The starting design was a nanobody set against the helices of a tetratricopeptide repeat protein from Gammaproteobacteria.

Target: MDTIIKQAIELRKEAKYQESRDLLATLLDDEKYAAKAHLHIAWSYDNQGKEQQAIEHYVLSLSGVLSSVERFDALFGLASTYRSLGLYAEALSYFEQTK

Starting nanobody: QVQLVESGGRLVQTGGSLRLSCAASGDTSNIRAMGWFRQAPGKEREFVAAILVSSGSTYYADSVAGRFTISRDNAKNTVALQMNSLKPEDTAIYYCAALVLLSSVLAKWYWGQGTQVTVSS

This is the structural model for those sequences.
Amino acid sequence: MDTIIKQAIELRKEAKYQESRDLLATLLDDEKYAAKAHLHIAWSYDNQGKEQQAIEHYVLSLSGVLSSVERFDALFGLASTYRSLGLYAEALSYFEQTK
Amino acid sequence: QVQLVESGGRLVQTGGSLRLSCAASGDTSNIRAMGWFRQAPGKEREFVAAILVSSGSTYYADSVAGRFTISRDNAKNTVALQMNSLKPEDTAIYYCAALVLLSSVLAKWYWGQGTQVTVSS
Repeated sequence: MDTIIKQAIELRKEAKYQESRDLLATLLDDEKYAAKAHLHIAWSYDNQGKEQQAIEHYVLSLSGVLSSVERFDALFGLASTYRSLGLYAEALSYFEQTK
Repeated sequence: QVQLVESGGRLVQTGGSLRLSCAASGDTSNIRAMGWFRQAPGKEREFVAAILVSSGSTYYADSVAGRFTISRDNAKNTVALQMNSLKPEDTAIYYCAALVLLSSVLAKWYWGQGTQVTVSS
């Protein structure tokens, strides 16, 4: 399963965003990897400037099993995306949770 | 609900080849990937191979890469697994699987009953 995440990262680097997300979707029914898959899906949407879709997936990643580093990444990504939308109170709230 | 029927499992010798087939029926409209998982005695079910519906791209577990090939045939709800250079470690029940998108953010794998593959030394 780490192989699937690695391949999805390479697809995102190649700007093959939908293929990357389709591959990550194969992990969404696996409790061990679903939160991590959501995080990478959120990053894919962020790279395309699709902030609302990214937010949905950041939130789902934070509701699952993440390492402390992954949790920091999800909170920071969520906060940064809210800031990009001009939603500064929400952004501040999530930046505060990274501390 | 989607139904999956596997076929082709049998006993083969080390170094041999075997082709598994699977047909999906029922509610197939939201299938996003088809694939194969396997479960050896006393072990957890593990991923073997998948093919994405939208792109046709294929993905393999490291343990089978270069030896197994997943393909879709003329009917897009039918998938096959060509298994070459079989090893005793490939002995398992092989499950056909379909990934169904249930919402914009939720996907679930559905499983067939499995077909036994036994590789003798």

Numbering is sequential along each chain, not by an antibody scheme. All structures and binding effects here are computed estimates that would need experimental confirmation.

The nanobody's CDR2 lay over the target's Gln7, Glu19, Asp22 and Leu23, while CDR3 reached Ala25, Thr26, Asp29, His57 and Leu60. Framework Phe47 covered the target's Met1 and Ile4. Each step was compared with the reference, the best design so far. Swapped residues are always the nanobody's, and their partners the target's.

## Step 1: L52F+S54T+L99M

Leu52 packed against Asp22 and Leu23, Ser54 hydrogen-bonded to Asp22, and Leu99 rested on Ala25 and Thr26. Predicted affinity after L52F+S54T+L99M turned out far lower. No reliable pose emerged; crowding was plausible, but no single swap could be blamed.

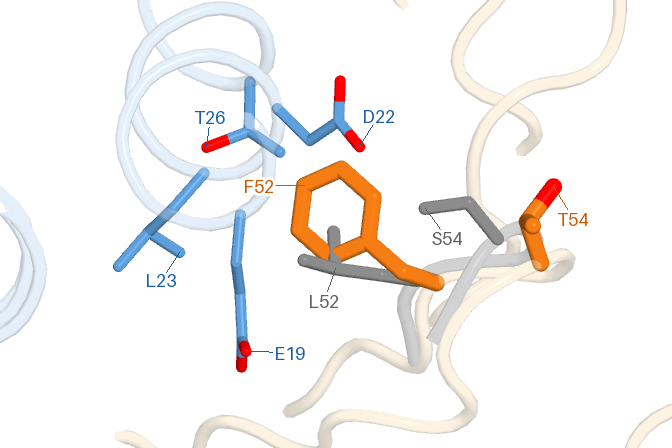
L52F and S54T, overlaid on the earlier pose, with old side chains gray, new ones orange and the target's Glu19, Asp22, Leu23 and Thr26 blue. The close-ups each come from a single predicted structure, whose polar contacts are dashed; a bond that most other predictions lack is treated as absent in the text.

## Step 2: L52A+L106K

This step shortened Leu52, over Asp22 and Leu23, and put a charge in place of Leu106, which had no lasting partner. Modelled binding deteriorated. The placement became uncertain, perhaps because alanine left a gap, although the lysine could also have contributed.

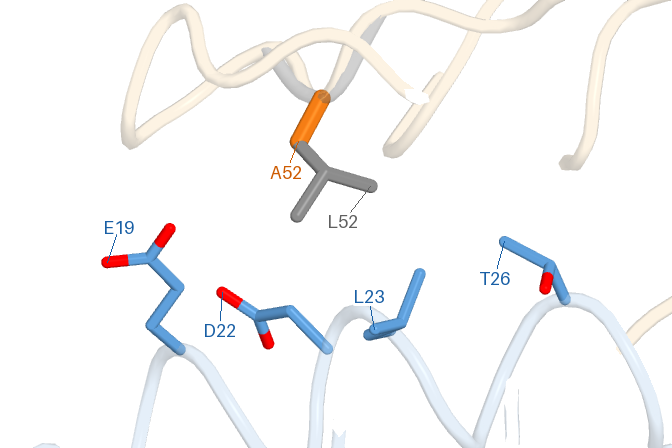
L52A, overlaid on the earlier pose, near Asp22 and Leu23.

## Step 3: Y59N

Tyr59 lay against Gln7 and Leu23 and hydrogen-bonded to Glu19. Predicted binding under Y59N was severely impaired. This swap alone left no dependable pose, suggesting that a short amide could not replace the ring's broad packing surface.

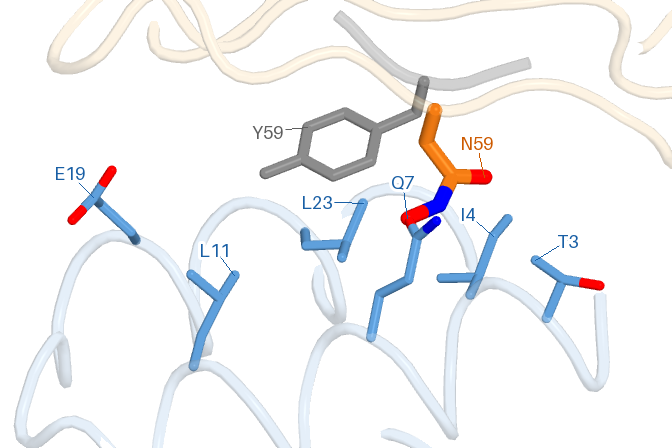
Y59N near Gln7, Glu19 and Leu23.

## Step 4: S104H

Ser104 only grazed Glu56 and His57. The computed outcome of S104H was essentially no change. Histidine packed and hydrogen-bonded with Glu56, and the nanobody's Asp62 gained a bond to Thr3, but these contacts brought no clear benefit, so serine stayed.

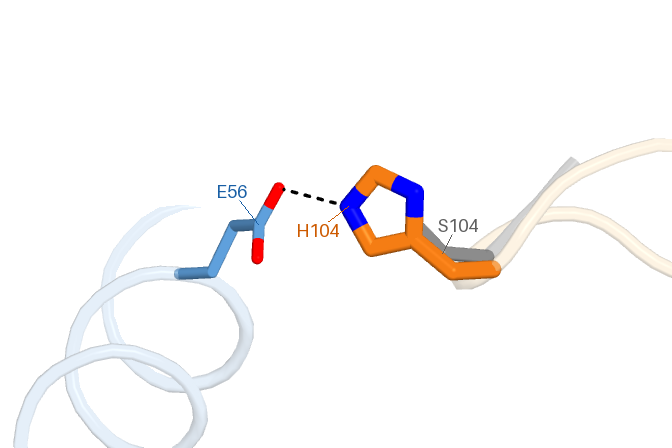
S104H beside Glu56.

## Step 5: S55N+Y59M+W109K

Ser55 touched Glu19, and Tyr59 spanned Gln7, Glu19 and Leu23. Trp109 packed on Thr26, hydrogen-bonded to its backbone, and used its own backbone to bond with Asp29. The swaps appeared to compromise predicted binding badly. The pose was unresolved, and losing both aromatic rings may have removed too much packing.

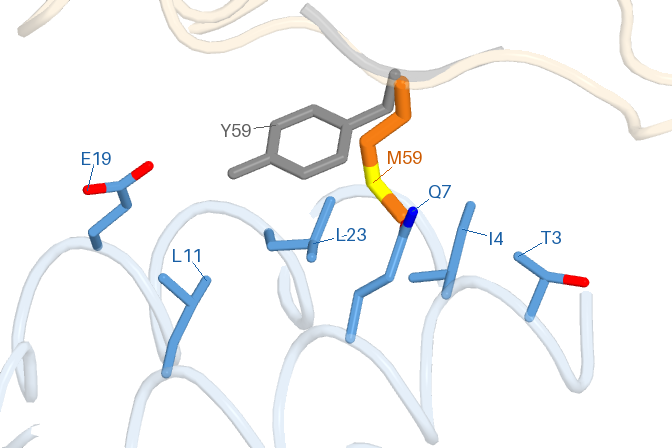
Y59M, overlaid on the earlier pose, near Gln7, Glu19 and Leu23.

## Step 6: S54A+Y59L+K108D

Ser54 bonded to Asp22, Tyr59 covered Gln7 and Leu23, and Lys108 leaned on Asp29. Built into the reference, these swaps greatly loosened modelled binding. There was no trustworthy pose; the missing ring, the missing hydroxyl at 54 and a new acid near Asp29 were all possible causes.

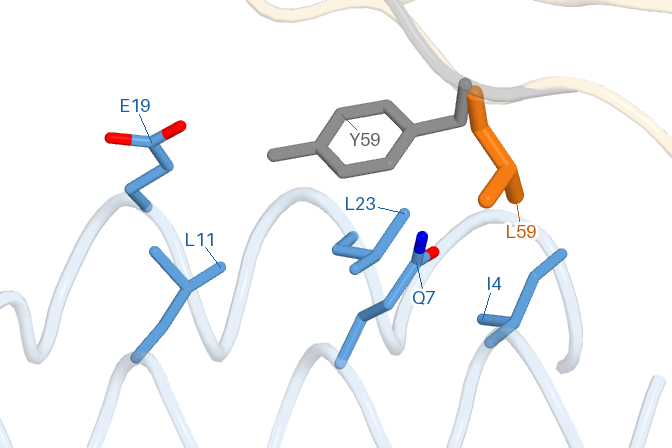
Y59L, overlaid on the earlier pose, near Gln7 and Leu23.

## Step 7: S54R

Ser54 offered a short hydroxyl to Asp22. Predicted affinity following S54R came out higher. Arginine formed a salt bridge with Asp22 and packed along Gln18, so its charge and reach probably suited this acidic stretch of helix. This design became the reference.

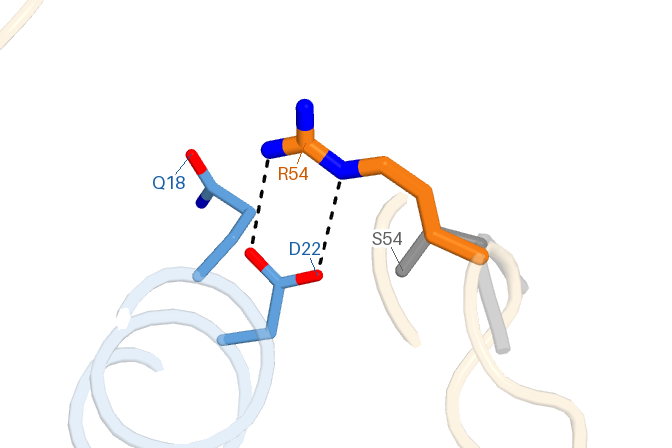
S54R with Gln18 and Asp22.

## Step 8: S55N+S104W+V105I

Ser55 sat against Glu19, Ser104 brushed Glu56 and His57, and Val105 packed on Glu56, His57 and Leu60. Computed binding deteriorated sharply with these swaps. All added bulk, but without a credible pose the source of trouble remained unclear.

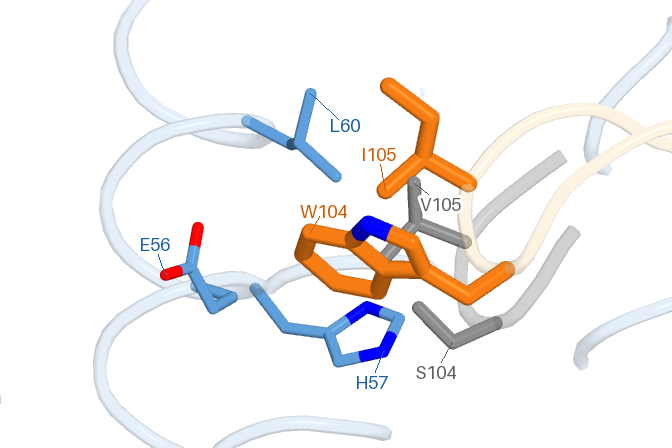
V105I and S104W near Glu56, His57 and Leu60.

## Step 9: K108R

Lys108 rested on Asp29. Under K108R, predicted binding was preserved. Arginine made the same contact, as might be expected of another long, positive side chain, and the reference kept lysine.

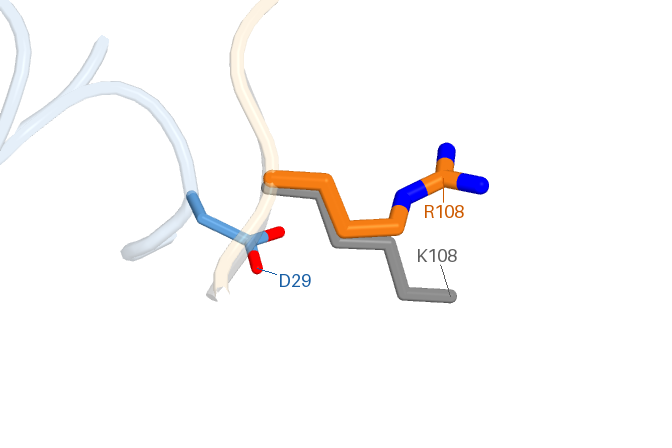
K108R beside Asp29.

## Step 10: S55K

Ser55 lay against Glu19. For modelled engagement of the target, S55K was a large loss. No convincing pose remained, despite the apparently complementary charge. The site may have been too tight for lysine, or the target's nearby Lys16 may have repelled it.

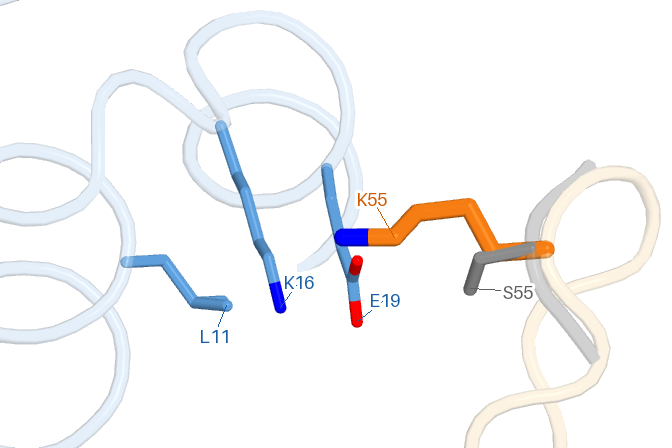
S55K, overlaid on the earlier pose, near Leu11, Lys16 and Glu19.

## Step 11: R54S+W109F

Arg54 engaged Gln18 and Asp22, while Trp109 held Thr26 and Asp29. In the predictions, R54S+W109F appeared to weaken binding greatly. The pose became indeterminate. This was simply the starting design with W109F, which implicated phenylalanine, perhaps because it lacked the indole NH that could bond to the Thr26 backbone.

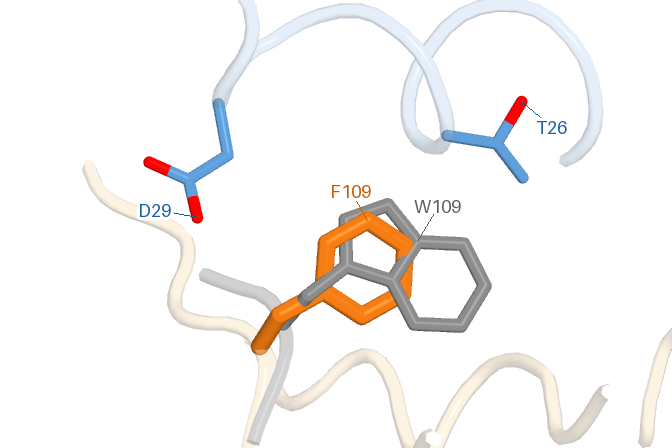
W109F, overlaid on the earlier pose, near Thr26 and Asp29.

## Step 12: L52F+R54S

Leu52 contacted Asp22 and Leu23, next to Arg54's salt bridge with Asp22. Introduced into the reference, the pair loosened computed binding drastically. This amounted to the starting design with only L52F, so phenylalanine was enough to unsettle the pose, probably by crowding the helix.

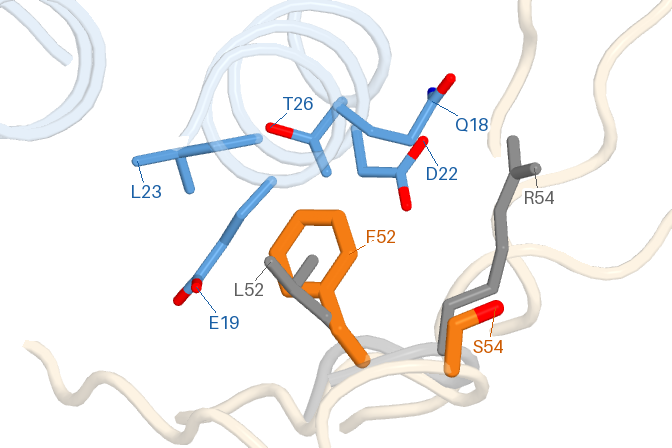
L52F and R54S, overlaid on the earlier pose, near Gln18, Asp22 and Leu23.

## Step 13: R54M+Y59R+A107V

Arg54 held Gln18 and Asp22, Tyr59 packed on Gln7 and Leu23, and Ala107 touched Leu28. Predicted affinity after these swaps was lower. The nanobody adopted a different pose: Met54 met Arg12 and Trp43, Arg59 formed a salt bridge with Asp46 and hydrogen bonds with Ser80, and Val107 packed on Phe72. These contacts apparently did not make up for the original ones.

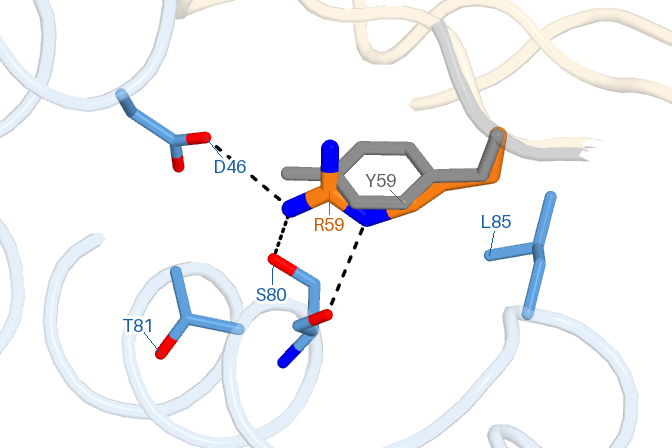
Y59R near Asp46 and Ser80, with the old binder overlaid on the new pose.

## Step 14: S57K+A107Q+K108L

Ser57 hydrogen-bonded to Glu19, Ala107 met Leu28, and Lys108 met Asp29. Modelled binding worsened greatly with these swaps. No pose could be trusted, leaving no contacts to explain the result.

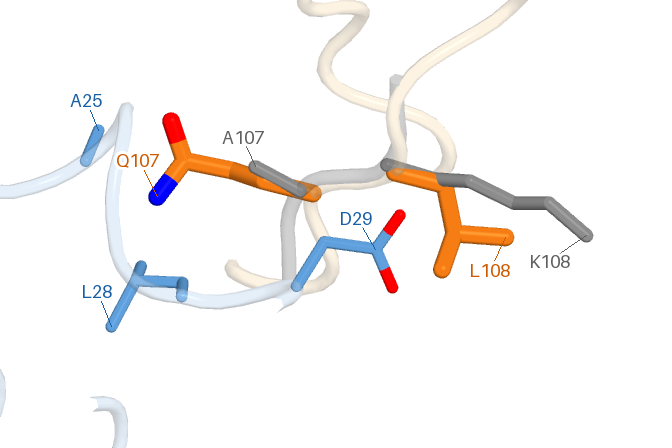
A107Q and K108L, overlaid on the earlier pose, near Ala25, Leu28 and Asp29.

## Step 15: S55T+S104D+W109Q

Ser55 touched Glu19, Ser104 lay close to Glu56, and Trp109 gripped Thr26 and Asp29. Predicted binding under these swaps was heavily impaired. The placement was again uncertain. An acid near Glu56 and less nonpolar cover for Thr26 were plausible liabilities, though neither was tested alone.

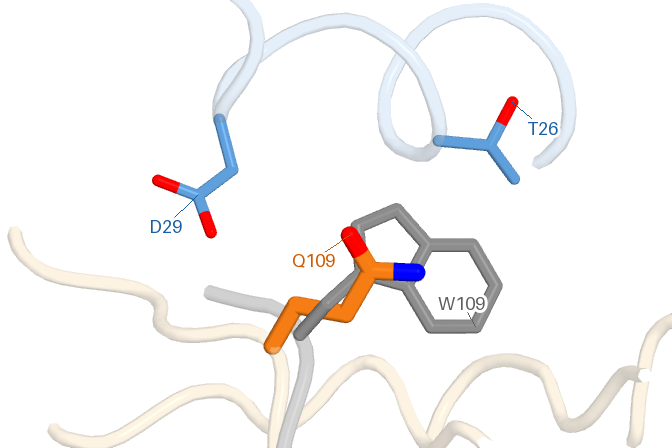
W109Q, overlaid on the earlier pose, near Thr26 and Asp29.

## Step 16: R54Y+A107Y+W109L

Arg54 paired with Asp22 and touched Gln18, Ala107 packed on Leu28, and Trp109 bonded to Thr26 and Asp29. The computed outcome of these swaps was an improvement, and the pose shifted.

Tyr107 packed on Ala25 and Leu28 and hydrogen-bonded to Gln18 and Asp22. Leu109 lay against Thr26 and Asp29, while Tyr54 had no persistent partner. The nanobody's Arg32 took over the salt bridge to Asp22, and its Phe37 reached Thr26. The contacts of Leu52 with Leu23, Ser57 with Glu19 and Leu99 with Thr26 were lost.

Tyr107 suited a patch with both nonpolar and polar groups, and the new arrangement may have made tryptophan's hydrogen bonds dispensable. The credit nonetheless belonged to the swaps together, and all three passed into the new reference.

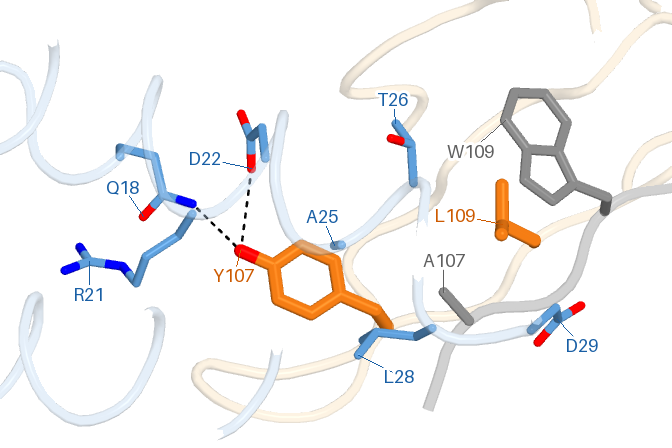
A107Y and W109L with Gln18, Asp22, Ala25, Thr26, Leu28 and Asp29.

## Step 17: S57G+V105T

Ser57 now only skimmed Glu19. Val105 packed on Gln53, Glu56 and His57, with a backbone hydrogen bond to His57. The pair appeared to boost predicted binding. Thr105 kept that backbone bond, packed on Tyr45, Gln53 and Glu56, and added a hydrogen bond to Glu56. A hydroxyl on a valine-sized side chain plausibly suited this polar patch. Gly57 made no stable contact but might have eased the loop, and both swaps were kept.

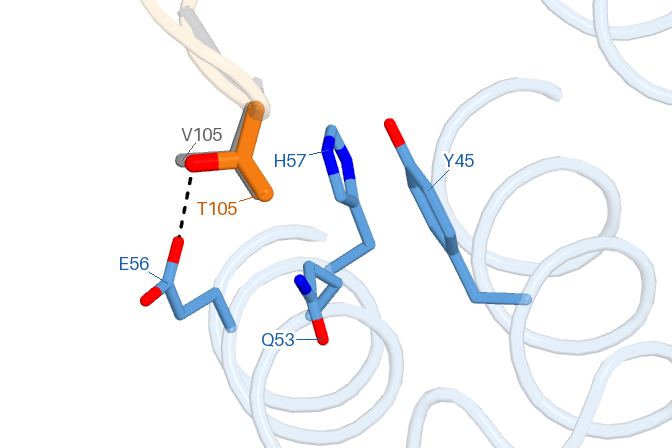
V105T with Tyr45, Gln53, Glu56 and His57.

## What the predictions favor

The best design carried S54Y+S57G+V105T+A107Y+W109L. Its modelled interface was confident, and its predicted binding was far better than the start's.

Final nanobody: QVQLVESGGRLVQTGGSLRLSCAASGDTSNIRAMGWFRQAPGKEREFVAAILVYSGGTYYADSVAGRFTISRDNAKNTVALQMNSLKPEDTAIYYCAALVLLSSTLYKLYWGQGTQVTVSS

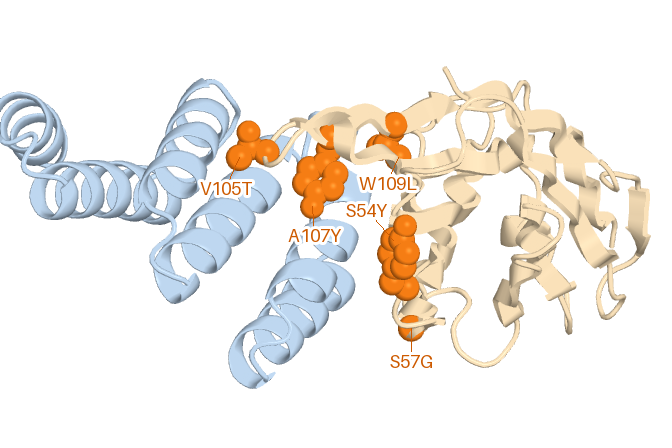
The final complex, with the target pale blue, the nanobody pale orange and side chains differing from the start as orange spheres.

The predictions favored broad coverage of the target from Gln18 to Asp29. Asp22 suited a positive partner, supplied first by the nanobody's Arg54 and later by its Arg32. Tyrosine at 107 combined polar bonds with packing on Arg21, Ala25 and Leu28. Leucines at 52, 99 and 109 lined the same stretch, and a small, polar Thr105 fitted beside the target's Glu56.

Aromatic side chains carried much of the rest: Tyr59 on the target's Gln7, Leu11 and Leu23, Phe47 on Met1, Ile4 and Leu27, Phe37 on Thr26, and Trp111 on Asp29.

The models argued against replacing Tyr59, putting phenylalanine at 52, or enlarging Ser55, which ended up hydrogen-bonded to the target's Glu19. Trp109 was successfully replaced only alongside other swaps and a shifted pose. The nanobody's Glu44 remained close to the target's Asp30, a possible repulsion that no step tested.